A glutamine on a strand of the target, a nucleotidyltransferase from Verrucomicrobiota, lay where a strand and a helix of a 72-residue minibinder met its surface. All structures and effects described here were computed, by comparing predicted interfaces, and none was measured.

Target sequence: MNTEEIQDALNWVRQETDLNTKALLLSGLVSELFRQQGFEPVVVGGSAIEFYTDGAYMSGDTDICWTGIRTPKREECAAVMAQIPGAKPHGGKSWQIENLWIDLLGEINYLAEKELAKIQTPVGFVVLIPIEDLLVGRVYAARKWTGYNEEDDDCAKKLMTSVLSQSVAFDWDEALKIANSPKYRCEAELLAVRKEVEQELAKPQD

Starting binder sequence: SRLLEALERAFEREGGEVILKPVNGYYRIKLQKDKDHIFLASVPISEADDLAAAVAKARKGYAAYLKSARRQ

Folding the sequences together gives this model.
């Protein structure tokens, strides 16, 4: 992208009043600029869930990790973000643009054996971490890593509820394979969380 | 809906499926085309009765997407 194309893309972001769409467009612009420098950005965490669900789940900021053979150094991040007028560093890994927050993090780690999901936008495409990795990773954090963690368990159950209500596309064969991997070894925990949420969803109201 | 019908006519020649989803006071307008998931536009539900304006916004989004895709 040249300077004129970046300004046009930023005008798309500025004109948008729907905050989820604004975040998606900004993520597309930032992703395109990093791809031009040979990096491979991937949106992760709560913002990935937000984009998968078209904003039904709201995240406070956008988290970008990297796939490929290298991650950008701090000075490389600064050089790329300097191409966006008004982008402001906020210490560490955080940037503010158009009153939105972007965190530029480290190398991504995911196990799904599939092409990464992409969302095409008017300003560029956004690559997303597989949601199967998101769910399994949250179950692992909740029940396997260091023992029980209530905050992570609540999150895992919310994600499971969305999956079981079929509000998001989800590949159970991939999820079970990931959970059974040496990295996680949490298939039993995943199935237990699923059963608990299934039981909650089956309860009569009143 | 009248908006969905207008959008389907506007994008008939492009192929794929037009998706109109109400979320947080907006209609999200998307085109699912083979492997591509294309976000086109977001239109406030309160302004969606202006079908021509909504279709025009989605067409601008598609034109911008095509320009972006040529850079890929």
């Amino acid at each position: 992208m040249n300077t004129e194309e970046i300004q046009d893309a930023l005008n798309w972001v500025r004109q948008e009043t729907d905050l989820n769409t604004k975040a998606l467009l900004l993520s597309g612009l930032v992703s395109e600029l990093f791809r031009q420098q040979g990096f491979e950005p991937v949106v992760v965490g709560g913002s990935a869930i937000e984009f998968y669900t078209d904003g039904a789940y709201m995240s406070g900021d956008t988290d970008i990790c990297w796939t490929g053979i290298r991650t950008p150094k701090r000075e490389e991040c600064a050089a790329v973000m300097a191409q966006i007028p008004g982008a402001k560093p906020h210490g560490g890994k955080s940037w503010q643009i158009e009153n939105l927050w972007i965190d530029l993090l480290g190398e991504i780690n995911y196990l799904a054996e599939k092409e990464l999901a992409k969302i095409q936008t008017p300003v560029g495409f956004v690559v997303l971490i597989p949601i199967e990795d998101l769910l399994v990773g949250r179950v692992y954090a909740a029940r396997k890593w260091t023992g029980y963690n209530e905050e992570d368990d609540d999150c895992a159950k919310k994600l499971m509820t969305s999956v079981l209500s079929q509000s998001v596309a989800f590949d159970w064969d991939e999820a079970l394979k990931i959970a059974n991997s040496p990295k996680y070894r949490c298939e039993a925990e995943l199935l237990a969380v699923r059963k608990e949420v299934e039981q909650e969803l089956a309860k009569p109201q009143d | 809906s009248r908006l969905l019908e207008a959008l389907e006519r506007a994008f008939e020649r492009e192929g794929g499926e037009v998706i109109l989803k109400p979320v947080n006071g907006y209609y999200r307008i998307k085109l699912q085309k083979d492997k591509d998931h294309i976000f086109l536009a977001s239109v406030p539900i309160s302004e969606a009765d202006d079908l021509a304006a909504a279709v025009a916004k989605a067409r601008k989004g598609y034109a911008a997407y095509l320009k972006s895709a040529r850079r890929q």

That glutamine, Gln120, formed backbone hydrogen bonds with His37 and Phe39 on the binder's third strand. The first two binder strands faced target Thr17, Asp18 and Asp54, while the second helix ran past target Trp12 and Pro122 to Phe125. Every mutation was made in the binder, on the best design so far (the template), beginning with the starting sequence.

Ile38Val+Lys57Glu altered a third-strand residue that rested on target Gln120 and a second-helix lysine that formed a salt bridge with target Glu16. Predicted affinity fell, and the template was kept. Val38 still met Gln120, but Glu57 had no steady partner, and binder Tyr26 and Ser42 lost hydrogen bonds to the target's Thr17 backbone and Asp18, respectively. Placing an acid near Glu16 may have unsettled that loop, although neither mutation was tested alone.

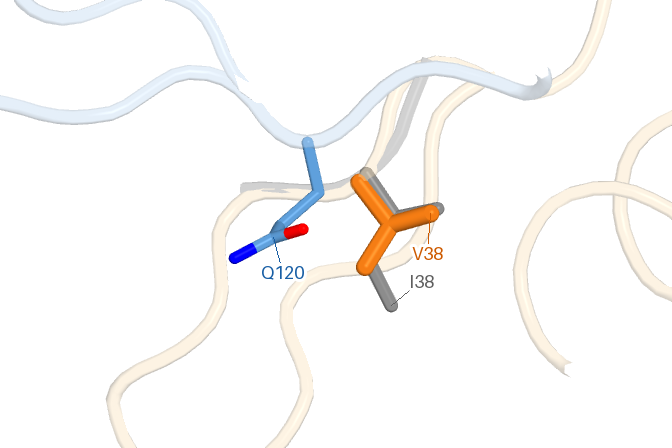
Ile38Val beside target Gln120, with the old side chain in gray, the new one in orange and target residues in blue. Only one of the repeated predictions is pictured each time, with dashes for its possible hydrogen bonds; some don't hold up in repeat predictions, and the text doesn't count them.

Ala64Gly removed a second-helix methyl group that lay against target Trp12 and Pro122. The variant was expected to be a stronger binder and became the template. Gly64 only grazed Pro122, and binder Ser68 lost its hydrogen bond to the target Gly124 backbone. These losses did not explain the gain, though the helix may have settled more comfortably without the methyl.

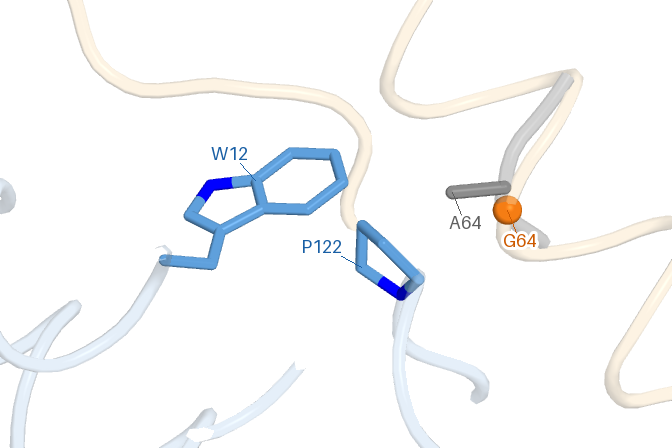
Ala64Gly with target Trp12 and Pro122.

One helical turn further along, Ser68Asp replaced a serine that lightly touched target Thr121, Val123, Gly124 and Phe125. Predicted affinity fell sharply, and the mutation was dropped. The binder could no longer be placed with confidence. A carboxylate would probably be costly to bury against backbone carbonyls and nonpolar side chains.

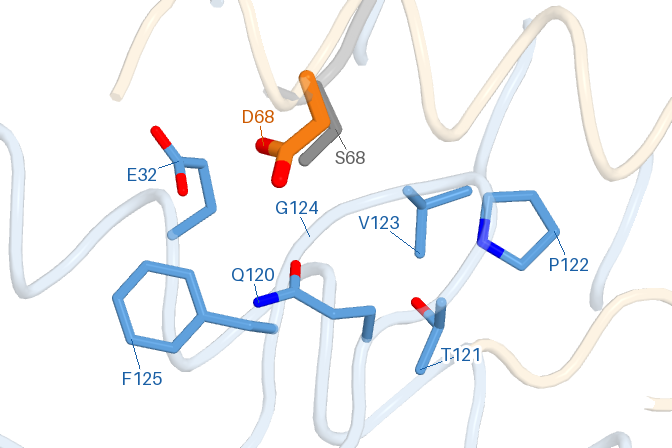
Ser68Asp with target Glu32 and the segment from Gln120 to Phe125.

Ile38Lys put a charged, flexible side chain where isoleucine had packed against target Gln120. This variant was expected to be a much weaker binder and was set aside. No reliable binding arrangement emerged. The branched, nonpolar isoleucine probably supported both the strand conformation and the packing beside the backbone hydrogen bonds.

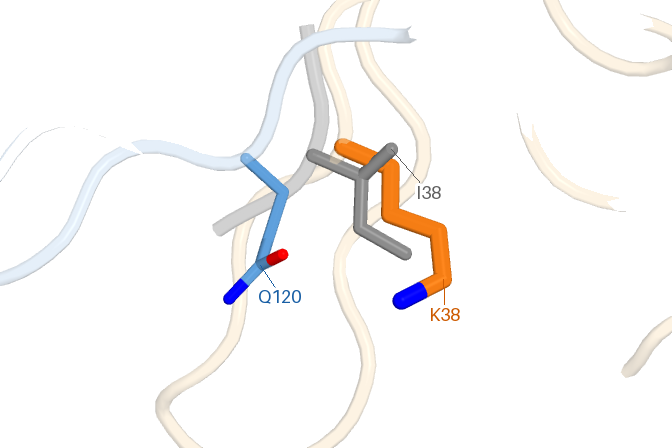
Ile38Lys next to target Gln120.

Tyr65Phe took the hydroxyl from a second-helix ring that also lay against target Gln120. Predicted affinity was essentially unchanged, so the template retained tyrosine. Phe65 made the same contact, suggesting that the hydroxyl contributed little.

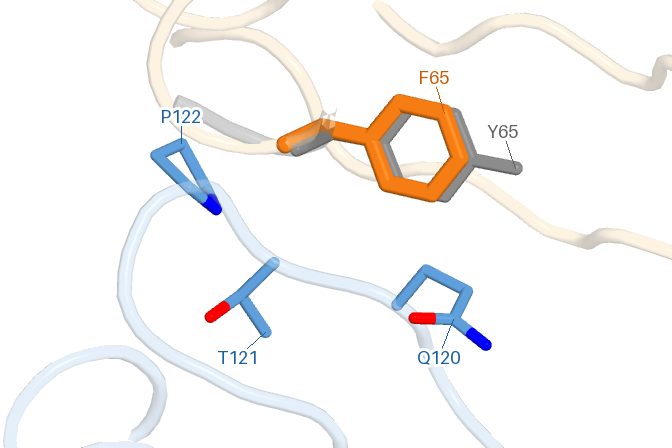
Tyr65Phe with target Gln120, Thr121 and Pro122.

Lys67Glu reversed the charge of a second-helix residue in marginal contact with target Glu5. The variant was expected to bind about as well as the template and was not adopted. Glu67 sat near the like charge of Glu5, but solvent presumably screened the repulsion at so loose a contact.

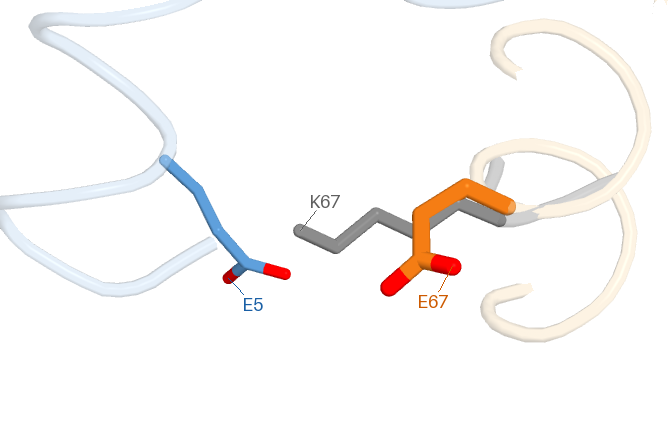
Lys67Glu near target Glu5.

In the loop between the binder's first two strands, Asn24Thr replaced a residue hydrogen-bonded to the backbone of target Gly55. Predicted affinity held steady, and Asn24 stayed. Thr24 made no lasting contact, and binder Val23 lost its packing against target Asp54, while binder Arg28 gained a salt bridge to that aspartate. The changes may have offset one another.

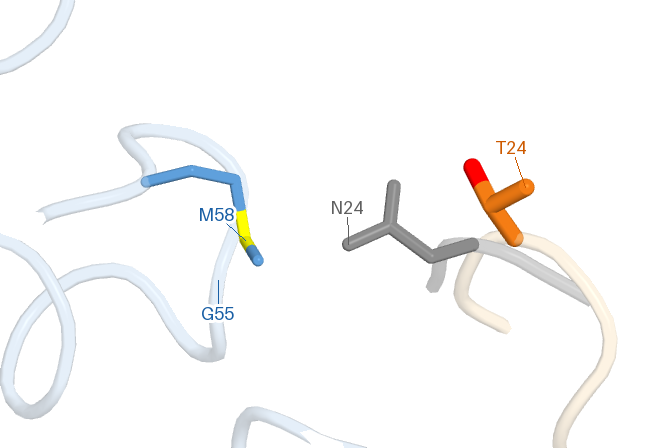
Asn24Thr with target Gly55 and Met58.

Ala69Lys lengthened a second-helix residue that had no consistent contact with the target. Predicted affinity rose, and Lys69 joined Gly64 in the template. The lysine merely brushed target Gln120, which hardly accounted for the result. Longer-range attraction to the acidic target was one possible reason.

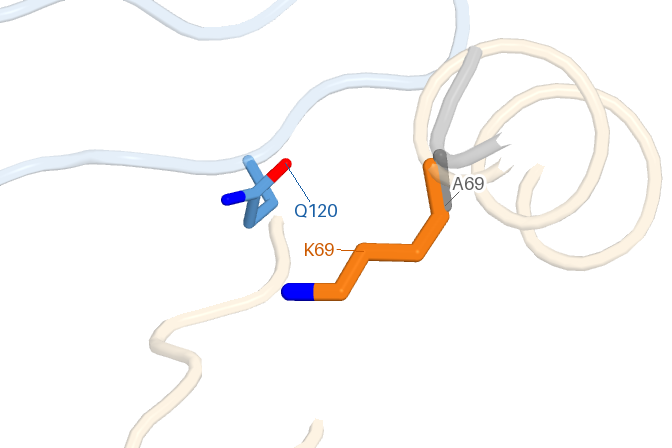
Ala69Lys beside target Gln120.

Lys69Glu then reversed the charge of that lysine at the fringe of target Gln120. A weaker binder was predicted, and Lys69 was retained. Glu69 made no steady contact. Since lysine outperformed both alanine and glutamate, positive charge seemed more useful here than added length alone.

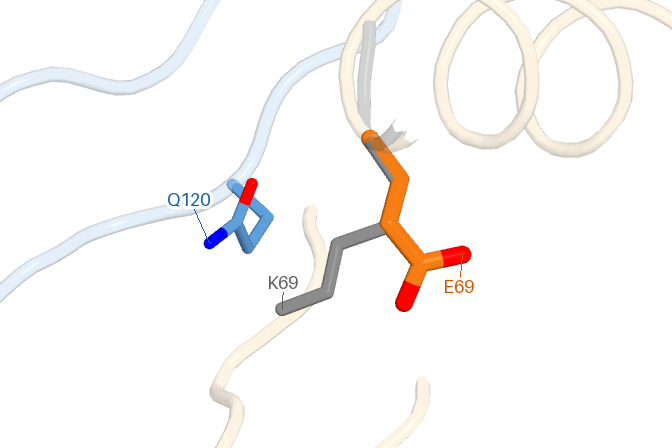
Lys69Glu beside target Gln120.

Asp36Asn+Lys60Ile neutralized two residues, one packed against target Gln120 from the third strand and the other against target Trp12 from the second helix. Predicted affinity fell, and neither mutation was carried forward. Asn36 kept only a glancing contact with Gln120, whereas Ile60 still lay against Trp12. Either the looser strand contact or the loss of a lysine beside an aromatic ring could have been responsible.

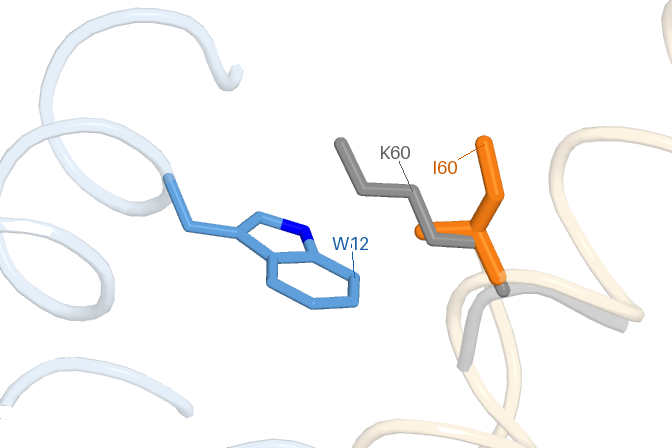
Lys60Ile against target Trp12.

Tyr65Thr exchanged the ring resting on target Gln120 for a short, branched side chain. The variant was expected to be a far weaker binder and was discarded. Thr65 scarcely reached target Gln120, Thr121 and Pro122. Binder Ser68 and Lys69 gained contacts, but the salt bridges from binder Lys57 and Arg71 to target Glu16 and Glu5 disappeared, as did the packing of binder Asp36 on Gln120. Given that phenylalanine had been tolerated, the aromatic ring probably helped seat the helix.

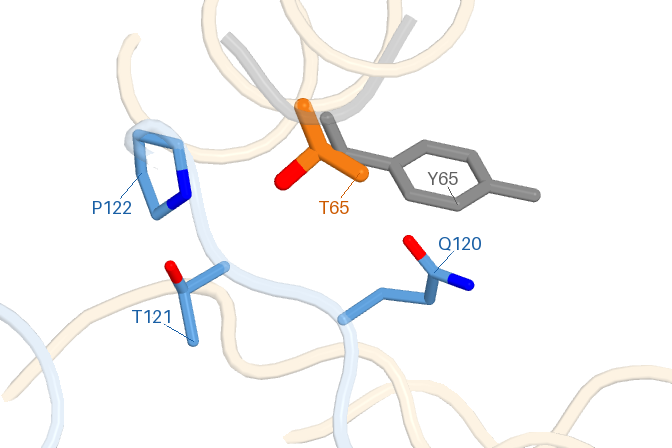
Tyr65Thr with target Gln120, Thr121 and Pro122.

Ser68Val placed a nonpolar group where serine skimmed target Thr121, Gly124 and Phe125. There was little change in predicted affinity, and the template kept serine. Val68 packed against target Val123 and Gly124, while binder Arg71 lost its salt bridge to target Glu5. Tolerance of valine suggested that aspartate had been disfavored for its charge more than its size.

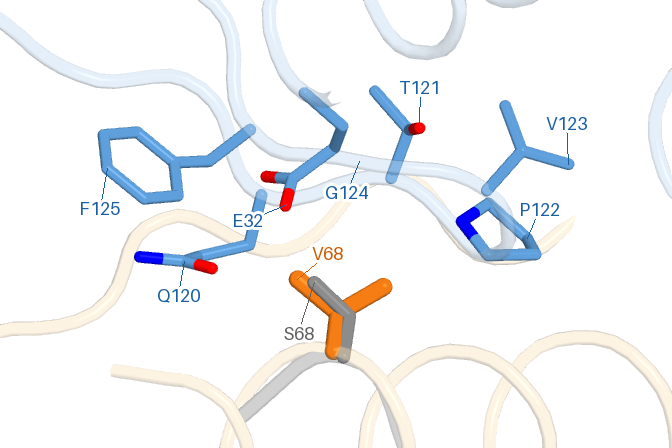
Ser68Val with target Glu32 and the segment from Gln120 to Phe125.

Tyr26Arg+Ser68Pro changed the same serine together with a second-strand tyrosine that hydrogen-bonded to target Thr17 and packed against Thr17 and Asp18. Predicted affinity fell steeply, leaving the template as it was. The modelled complex was too uncertain for contacts to be assigned. Proline may have distorted the helix, arginine may have failed to replace the ring's contacts, or both.

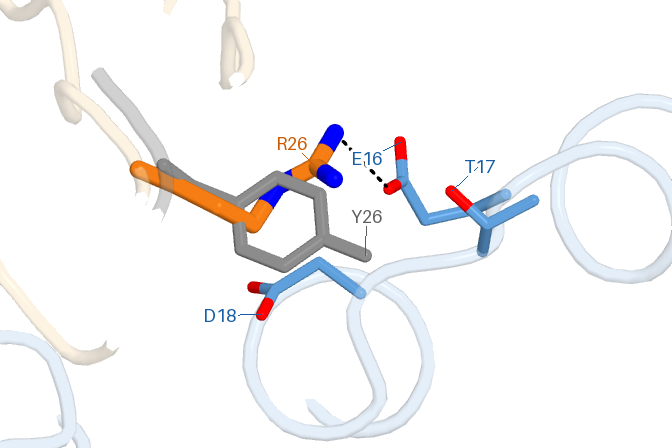
Tyr26Arg with target Glu16, Thr17 and Asp18.

Ile38Thr+Gln72His altered two neighbors of target Gln120: the isoleucine packed against it, and the C-terminal glutamine that hydrogen-bonded to it and rested on target Phe125. A much weaker binder was predicted, and the pair was rejected. Thr38 still touched Gln120, while His72 kept Phe125 but hydrogen-bonded to target Glu32 instead. Binder Arg71 lost its salt bridge with Glu32, and binder Asp36 its packing on Gln120. Poorer enclosure of Gln120 was a plausible cause, though the two mutations could not be separated.

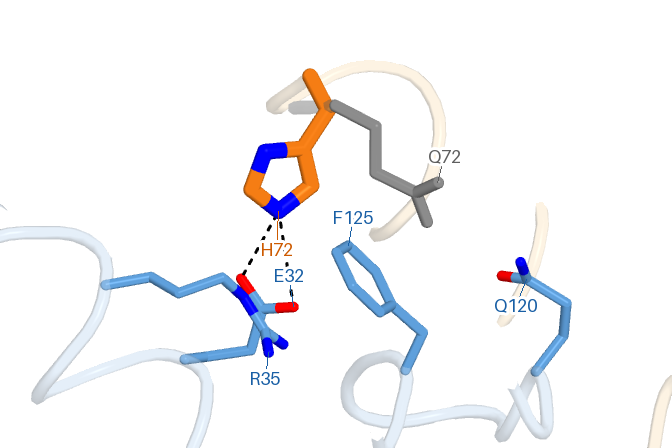
Gln72His with target Glu32, Arg35, Gln120 and Phe125.

Arg28Lys+Leu31Phe lay on the second strand. Arg28 formed a salt bridge with target Asp18, hydrogen-bonded to target Asn20 and the Asp54 backbone, and packed against Asp54, whereas Leu31 had no steady target contact. Predicted affinity rose, and both mutations entered the template. Lys28 kept the polar interactions without the packing, and Phe31 remained out of contact. Binder Ser42 traded packing on target Thr21 for hydrogen bonds to Thr21 and Glu16. The slimmer cation may have fitted better between the target loops, or phenylalanine may have adjusted the binder's own sheet, and neither could be credited alone.

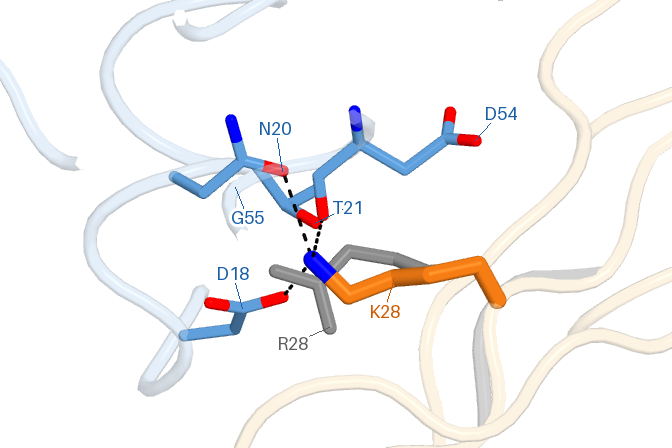
Arg28Lys with target Asp18, Asn20, Thr21, Asp54 and Gly55.

The best design overall carried Arg28Lys+Leu31Phe+Ala64Gly+Ala69Lys. Its interface was modelled with confidence, and it was expected to be a much stronger binder than the starting design.

Final binder sequence: SRLLEALERAFEREGGEVILKPVNGYYKIKFQKDKDHIFLASVPISEADDLAAAVAKARKGYAGYLKSKRRQ

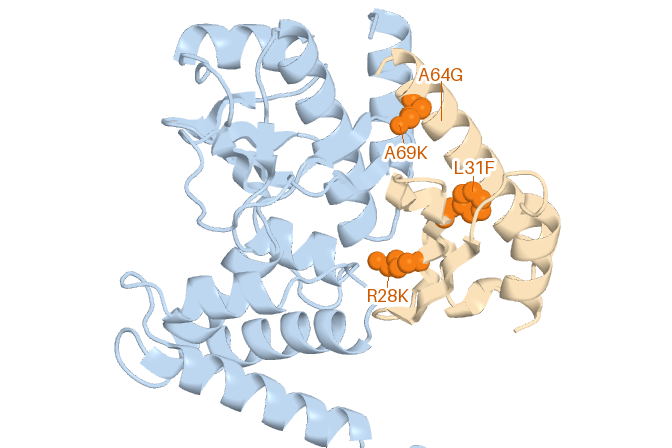
The final complex, with the target in pale blue, the binder in pale orange and side chains that differ from the start as orange spheres.

Taken together, the predictions favored a binder that paired its backbone with target Gln120 through His37 and Phe39 and surrounded that glutamine with side chains. These included a branched, nonpolar isoleucine at binder position 38 and an aromatic ring, tyrosine or phenylalanine, at 65, with Asp36 and Gln72 alongside. On the helix, the predictions preferred glycine to alanine at 64, a small uncharged residue such as serine or valine at 68, and lysine at 69.

Around this core, the favored design met the target's acids with basic residues: binder Lys21 and Lys30 at Asp54, Lys28 at Asp18, Lys57 at Glu16, and Arg71 at Glu5 and Glu32. Binder Tyr26 held the target's Thr17 loop and Lys60 covered Trp12, although none of these surrounding positions was varied alone. Binder positions 24 and 67 tolerated the substitutions tried. The predictions argued most clearly against lysine at 38, loss of the ring at 65 and acidic side chains at 68 or 69, and, from paired mutations only, against an acid at 57 or proline at 68.